Scientist: The target is Activator of Hsp90 ATPase homologue 1/2-like C-terminal domain-containing protein, from bacteria.

Target sequence: MKETHFSIHIHASRERVWKILWDDETFRDWADLIDEGTYMKGLLQEGQTVEFISSVNGYGVTSLVEKLRPHEYISFRHSTDTKETGQQEREQEWTGGRESYTLTEENGGTLLVIKTDIPKEQEETFAVRLPQALERIKELAEEE

Starting minibinder: MTLEEYAEALEREDPEVARQFRAHVARFRRKFPGVDASLRLLVFDFYFQMVVPGWRRYRALLQ

Here is the predicted structure of the unmutated complex.
């Protein structure tokens, strides 16, 4: 895996951007651009696990919330790639990887930085999909 | 290898998988109209996003 980071400046408060990131409806909206039909099971609480699952393919990841500072920072440690839901075997590509979201105040808005460990085979597709998801997060956050 | 050559190779292996691949490419292009995606990107993205039994063999058809 290779640690990669993506960033975007958003003309909205950190609280607004945080809401867009993690509220169920908006999470499903922007996460769909990364892995179709992605939804989250569980609550974002430090020391607890959550599951990110695609409703299209049944794959995803179980992640530990390692650190949580509301409206500022959240980090995940991927502990188990999603088990196949009776369809096909999927490799444990994401297990052991880290993912973090950092929000800082910048020029009257928010700088969002996403750092994520990406499997080599997924580098090209994520290099396209992550920036698209960031633009969608920006669009949603900047809506009234 | 071109997109159509890959799709035709898939069709010889399994017409249903080839249909799914072509549909996936069409959906990708609608979702990301400004992106000039390589064949490799489209193929790897397909087997990441979709449930395709035997995908390792089909992905290996890339030249």
């Amino acid at each position: 895996m290779k640690e990669t980071h993506f960033s975007i400046h958003i003309h909205a408060s950190r609280e607004r951007v945080w809401k867009i990131l993690w509220d169920d409806e908006t999470f499903r909206d922007w996460a769909d651009l990364i892995d179709e039909g992605t939804y989250m099971k569980g609550l974002l609480q430090e020391g607890q696990t959550v599951e990110f699952i695609s409703s299209v393919n049944g794959y995803g990841v179980t992640s530990l919330v390692e650190k949580l500072r509301p409206h500022e920072y959240i980090s995940f440690r991927h502990s188990t790639d999603t088990k196949e839901t009776g369809q096909q075997e999927r490799e444990q590509e994401w297990t052991g990887g880290r993912e973090s979201y950092t929000l800082t105040e910048e020029n009257g808005g928010t700088l969002l930085v996403i750092k994520t460990d990406i499997p080599k085979e997924q580098e090209e597709t994520f290099a396209v999909r992550l920036p698209q998801a960031l633009e969608r997060i920006k669009e949603l956050a900047e809506e009234e | 290898m071109t997109l159509e050559e890959y799709a035709e190779a898939l069709e010889r292996e399994d017409p249903e998988v080839a249909r799914q691949f072509r549909a996936h490419v069409a959906r990708f292009r609608r979702k990301f109209p400004g992106v000039d995606a390589s064949l490799r990107l489209l193929v790897f993205d397909f087997y990441f996003q979709m449930v395709v039994p035997g995908w390792r063999r089909y992905r290996a058809l890339l030249q």

Colleague: All structures and outcomes here are computed predictions, with no measurements behind them.

Scientist: The first round changes a binder loop with V35->D. What happens?

Colleague: It is predicted to be strongly deleterious. Valine rests against the target's V128, while the aspartate variant cannot be placed reliably. This spot may need valine's compact, nonpolar shape.

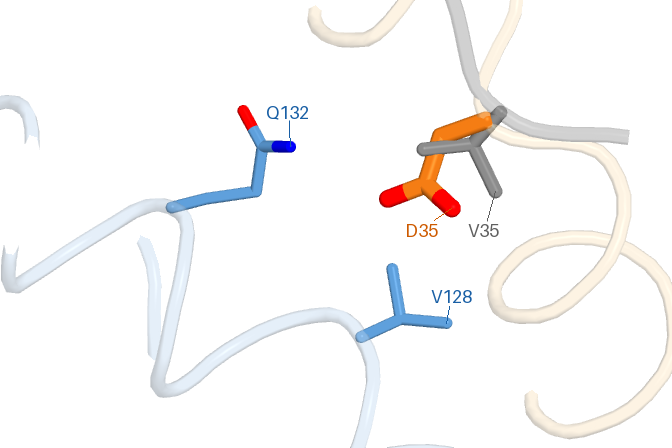
V35->D overlaid on the earlier pose, with the old side chain gray, the new one orange, and target V128 and Q132 blue. In every panel, a dashed line is a polar contact in that particular model; a bond that most other predictions lack is treated as absent in the text.

Scientist: What about L41->H, in the binder's third helix?

Colleague: The prediction is strongly deleterious. Leucine lies against target E124 and T125. Histidine hydrogen-bonds to the E124 backbone and reaches V128, but leaves T125. A polar ring probably fits this helical surface less well than an aliphatic side chain.

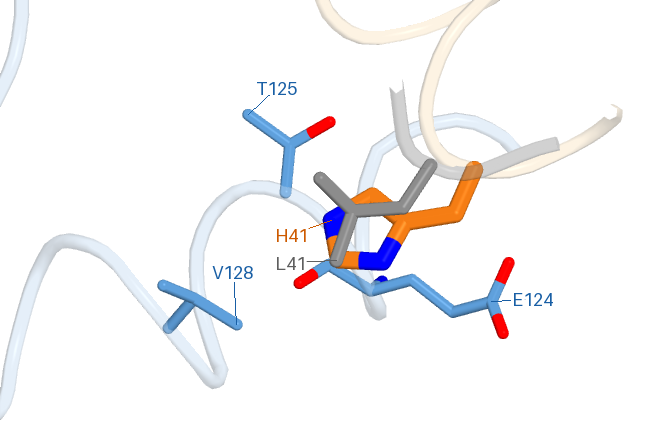
L41->H beside target E124, T125 and V128.

Scientist: And R56->L, in the fourth helix?

Colleague: That is predicted to be deleterious. A salt bridge to target E91 gives way to packing against E89, and binder F32 loses target L33. A greasy side chain may be poorly suited to these acidic neighbors.

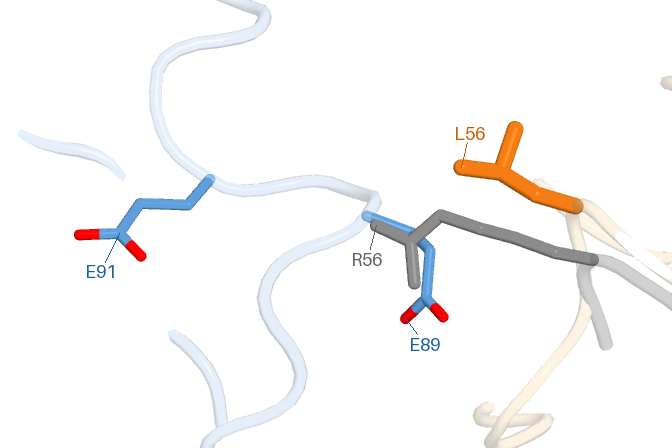
R56->L with target E89 and E91.

Scientist: How does L41->I fare?

Colleague: It is predicted to be beneficial and becomes the running best. Isoleucine meets target E124 and T125 just as leucine does, so the contacts offer no clear explanation. Branching closer to the backbone may give a snugger fit.

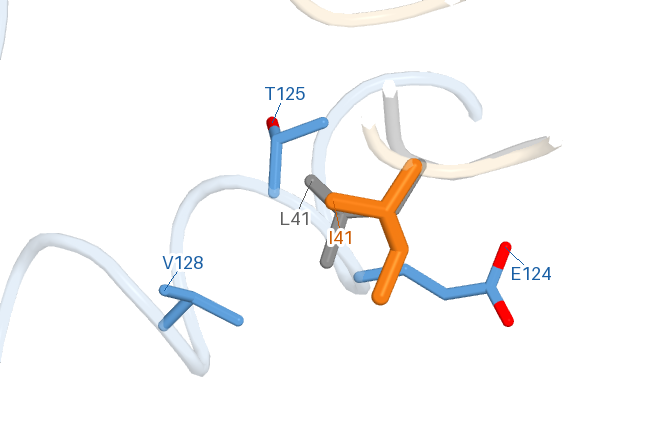
L41->I against target E124, T125 and V128.

Scientist: With I41 in place, what does F48->Y do in the third helix?

Colleague: This change is predicted to be beneficial, and it joins I41 in the running best. The ring keeps its packing against target D35, R90, W94, Q122 and F126, and tyrosine adds hydrogen bonds to D35, R90 and W94. Its hydroxyl plausibly satisfies the polar side of a partly aromatic pocket. Elsewhere, binder W55 and R56 engage target E89, while binder V51 leaves target Q87.

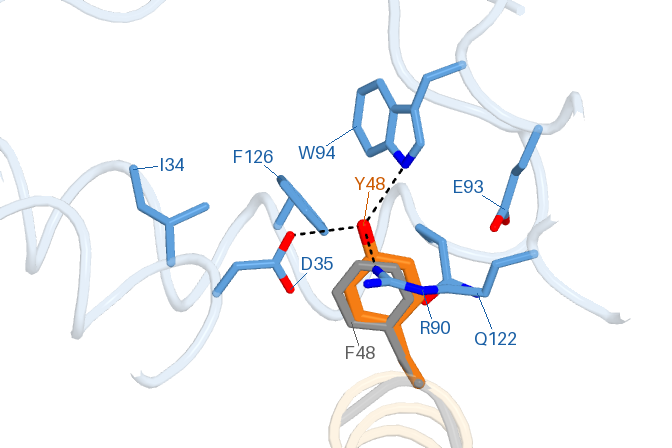
F48->Y among target D35, R90, W94, Q122 and F126.

Scientist: What comes of R40->F, in the same helix?

Colleague: A strongly deleterious effect is predicted. Arginine forms a salt bridge with target E124, whereas phenylalanine leaves the binder's placement uncertain. An uncharged ring cannot replace that pairing, which may help orient the helix.

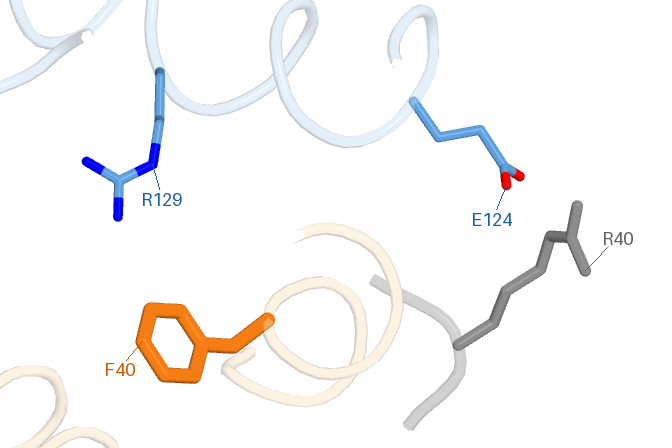
R40->F overlaid on the earlier pose, near target E124 and R129.

Scientist: How about W55->F, in the fourth helix?

Colleague: It is predicted to be deleterious. Tryptophan both lies against target E89 and hydrogen-bonds to it, while phenylalanine only grazes E91. The salt bridge from binder R56 to E89 also goes. The smaller ring has no NH to donate, which may explain the cost.

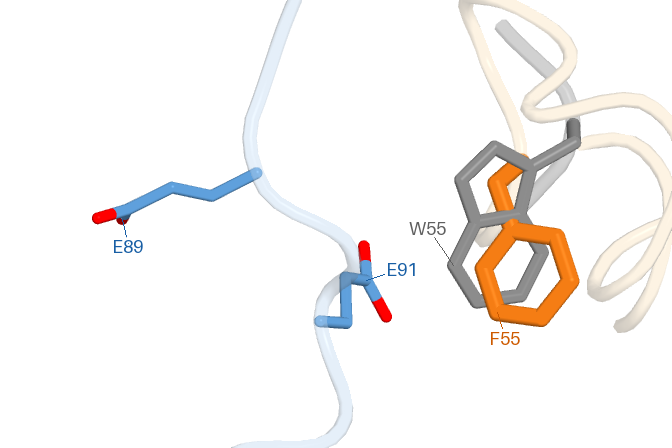
W55->F beside target E89 and E91.

Scientist: Back in the third helix, what does Y47->T do?

Colleague: The predicted effect is strongly deleterious. Tyrosine only brushes target Q87 and threonine has no consistent partner, so direct contacts explain little. However, binder Y48 loses target D35, and binder W55 loses its hydrogen bond to target E89. The large ring may brace those binder residues.

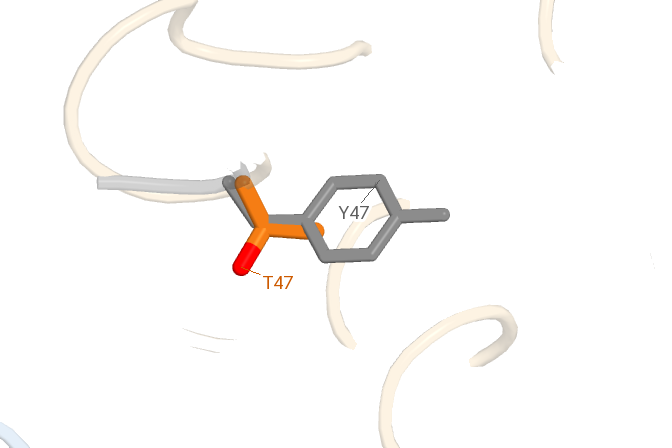
Y47->T on the binder, with no target residue near enough to draw.

Scientist: And Q49->D, further along that helix?

Colleague: That is predicted to be strongly deleterious. Glutamine hydrogen-bonds to the backbone of target I34 and E36 and lies against R129, while its own backbone bonds to target N57. Aspartate forms a salt bridge with R129 but sits near the target's negative D35, and the binder shifts. Shorter reach and charge repulsion probably outweigh the new pairing.

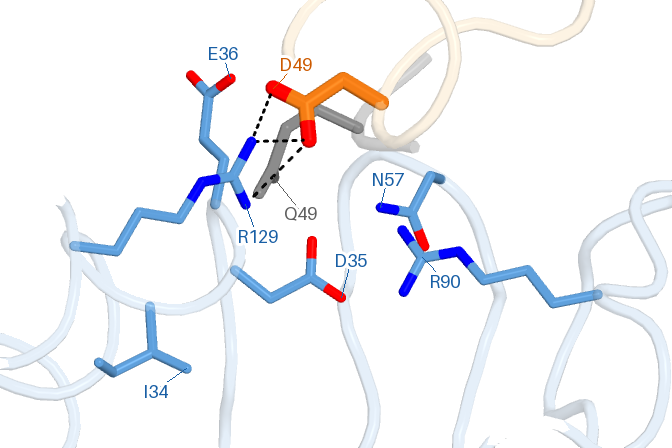
Q49->D among target I34, D35, E36, N57 and R129.

Scientist: What happens with F32->S, in the loop after the second helix?

Colleague: It comes out strongly deleterious in the prediction. Phenylalanine nestles against target L33, R129 and Q132, and with serine no dependable arrangement emerges. A small polar group likely cannot cover the leucine and the carbon stretches of those longer side chains.

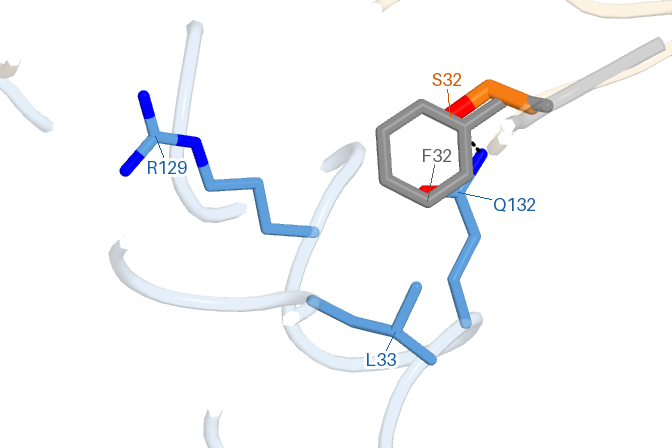
F32->S with target L33, R129 and Q132.

Scientist: Next door, in the second helix, what about K31->F?

Colleague: This round is predicted to be strongly deleterious. Lysine forms salt bridges with target D32 and E36 and touches L33, though it sits near the positive R129. The phenylalanine variant has no trustworthy placement, suggesting that the acidic partners matter more than the nearby repulsion.

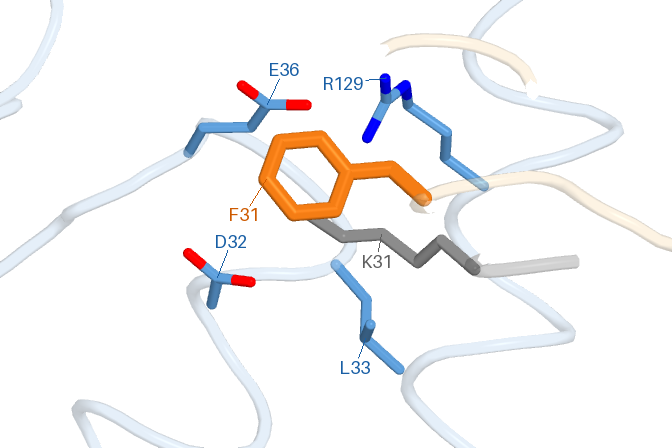
K31->F overlaid on the earlier pose, with target D32, L33, E36 and R129.

Scientist: How does D45->S fare in the third helix?

Colleague: The prediction is strongly deleterious. Aspartate pairs with target R129, while serine merely skims T125 and R129. Binder K31 also loses its salt bridge to target E36. A negative charge here may hold the target's arginine in a useful position.

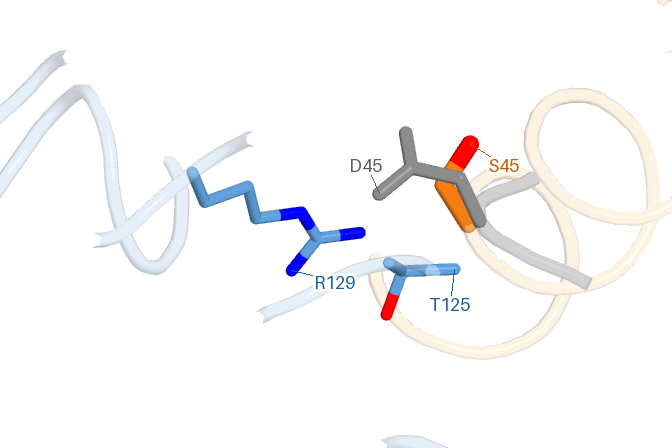
D45->S beside target T125 and R129.

Scientist: What does Q49->A give?

Colleague: It is predicted to be deleterious. The backbone hydrogen bond to target N57 survives, but a methyl group cannot bond to I34 and E36. Binder Y48 also loses target D35. The cost is smaller than with aspartate, perhaps because alanine brings no repelling charge.

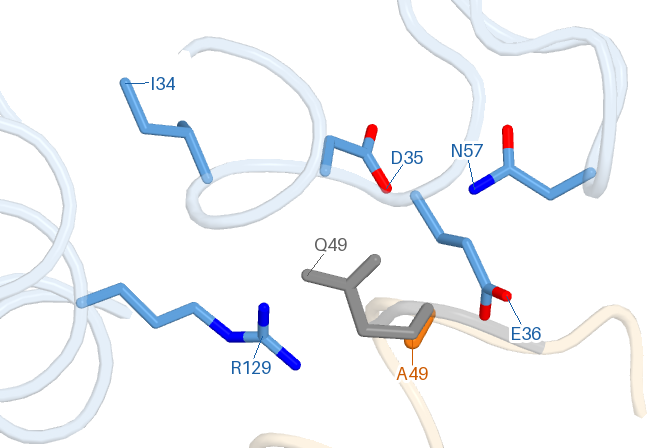
Q49->A among target I34, D35, E36, N57 and R129.

Scientist: And W55->N?

Colleague: A deleterious effect is predicted. Tryptophan's hold on target E89 disappears with no lasting contact in its place, and binder R56 loses its salt bridge. Asparagine can donate hydrogen bonds but is probably too short. Taken with phenylalanine, this suggests that both reach and a donor matter.

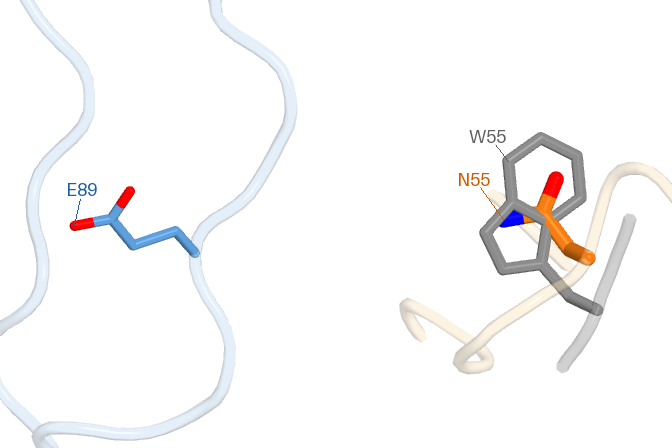
W55->N near target E89.

Scientist: Returning to the loop, what about V35->L?

Colleague: That is predicted to be strongly deleterious. Valine sits against target V128, but with leucine the complex cannot be modelled with confidence. Since both leucine and aspartate fare badly, size and branching seem to matter here, and being nonpolar is not enough.

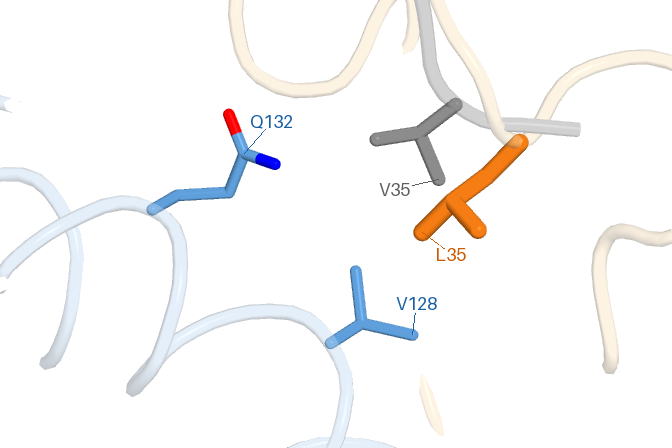
V35->L overlaid on the earlier pose, near target V128 and Q132.

Scientist: What follows from Y48->D?

Colleague: Its predicted effect is strongly deleterious. Aspartate makes a salt bridge to target R129 and bonds through its backbone to R90, but gives up the ring's packing against D35, R90, W94, Q122 and F126. It probably leaves empty a pocket that phenylalanine and tyrosine both fill.

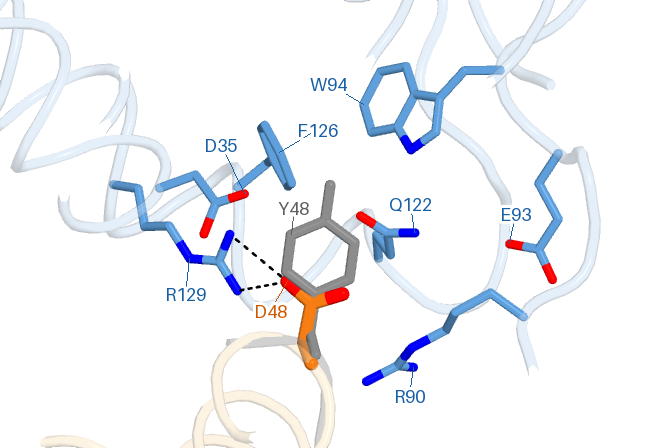
Y48->D among target D35, R90, W94, Q122, F126 and R129.

Scientist: How does R56->H turn out?

Colleague: It is predicted to be neutral, and the running best keeps arginine. In that design R56 lies against target E89 and forms a salt bridge with it, while histidine finds no regular partner. The bridge therefore looks dispensable, and leucine's earlier cost may reflect its hydrophobic character.

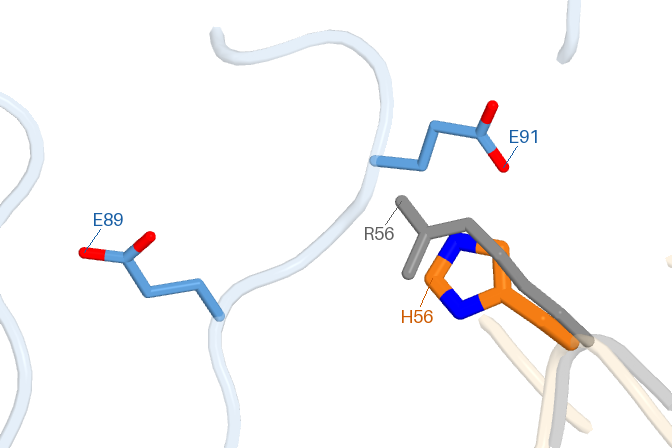
R56->H with target E89 and E91.

Scientist: What about D45->N?

Colleague: The change is predicted to be strongly deleterious. Aspartate pairs with target R129, but with asparagine the binder's position becomes uncertain. The amide is nearly the same size and uncharged, so this result, like serine's, points to charge as the important feature.

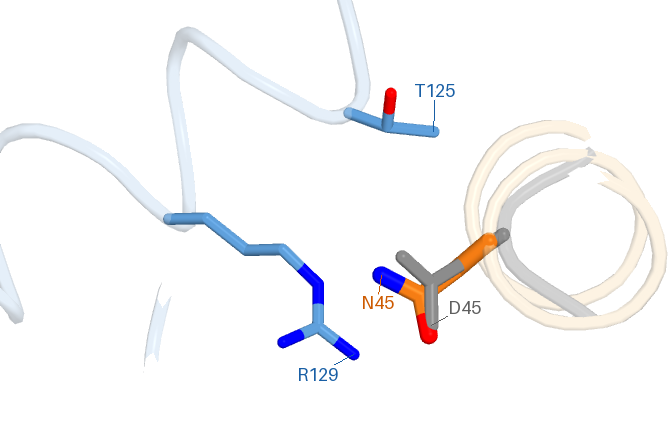
D45->N overlaid on the earlier pose, beside target T125 and R129.

Scientist: And I41->E?

Colleague: It is strongly deleterious in the prediction. In the running best, isoleucine covers target E124, T125 and V128, of which glutamate keeps only E124. Binder V35 also loses target V128, and binder Y48 loses target D35. An acid probably suits neither the nonpolar patch nor the neighboring glutamate.

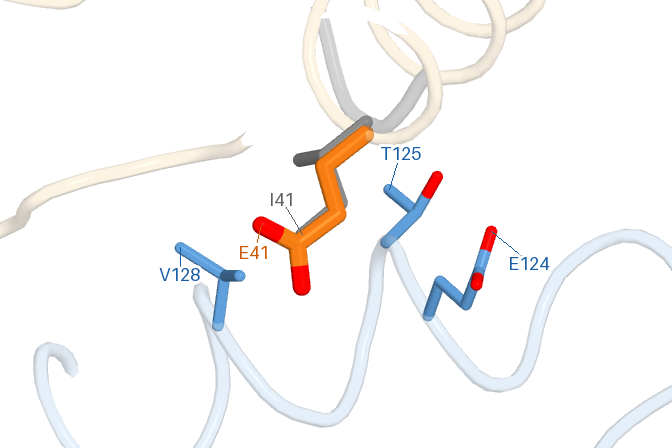
I41->E against target E124, T125 and V128.

Scientist: Which design is best overall?

Colleague: The one carrying L41->I + F48->Y. It is predicted to improve on the start, and its interface is modelled with confidence.

Final sequence: MTLEEYAEALEREDPEVARQFRAHVARFRRKFPGVDASLRILVFDFYYQMVVPGWRRYRALLQ

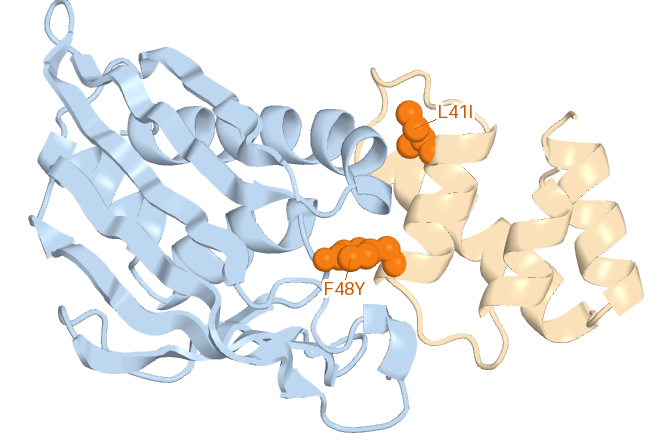
The final complex, with the target pale blue, the binder pale orange, and the side chains from L41->I + F48->Y as orange spheres.

Scientist: So what does this target want from a binder?

Colleague: The predictions favor an interface centered on the binder's third helix. Position 48 wants an aromatic ring, preferably tyrosine, to fill the pocket by target W94 and F126 while bonding to its polar groups. Position 41 favors isoleucine against the target helix, and 49 favors glutamine to reach the backbone of target I34 and E36. Complementary charges are favored too, with binder K31 facing target D32 and E36, binder R40 facing target E124, and binder D45 facing target R129.

Around that center, the predictions favor keeping the binder's F32 and V35 for packing, W55 for its hydrogen bond to target E89, and Y47 as a likely brace. Position 56 accepts histidine as well as arginine, but leucine is disfavored. The changes to avoid are removing the charges at 31, 40 or 45, shrinking the aromatic side chains, enlarging 35, making 41 polar, and putting acids at 35, 41, 48 or 49, even where they gain a salt bridge.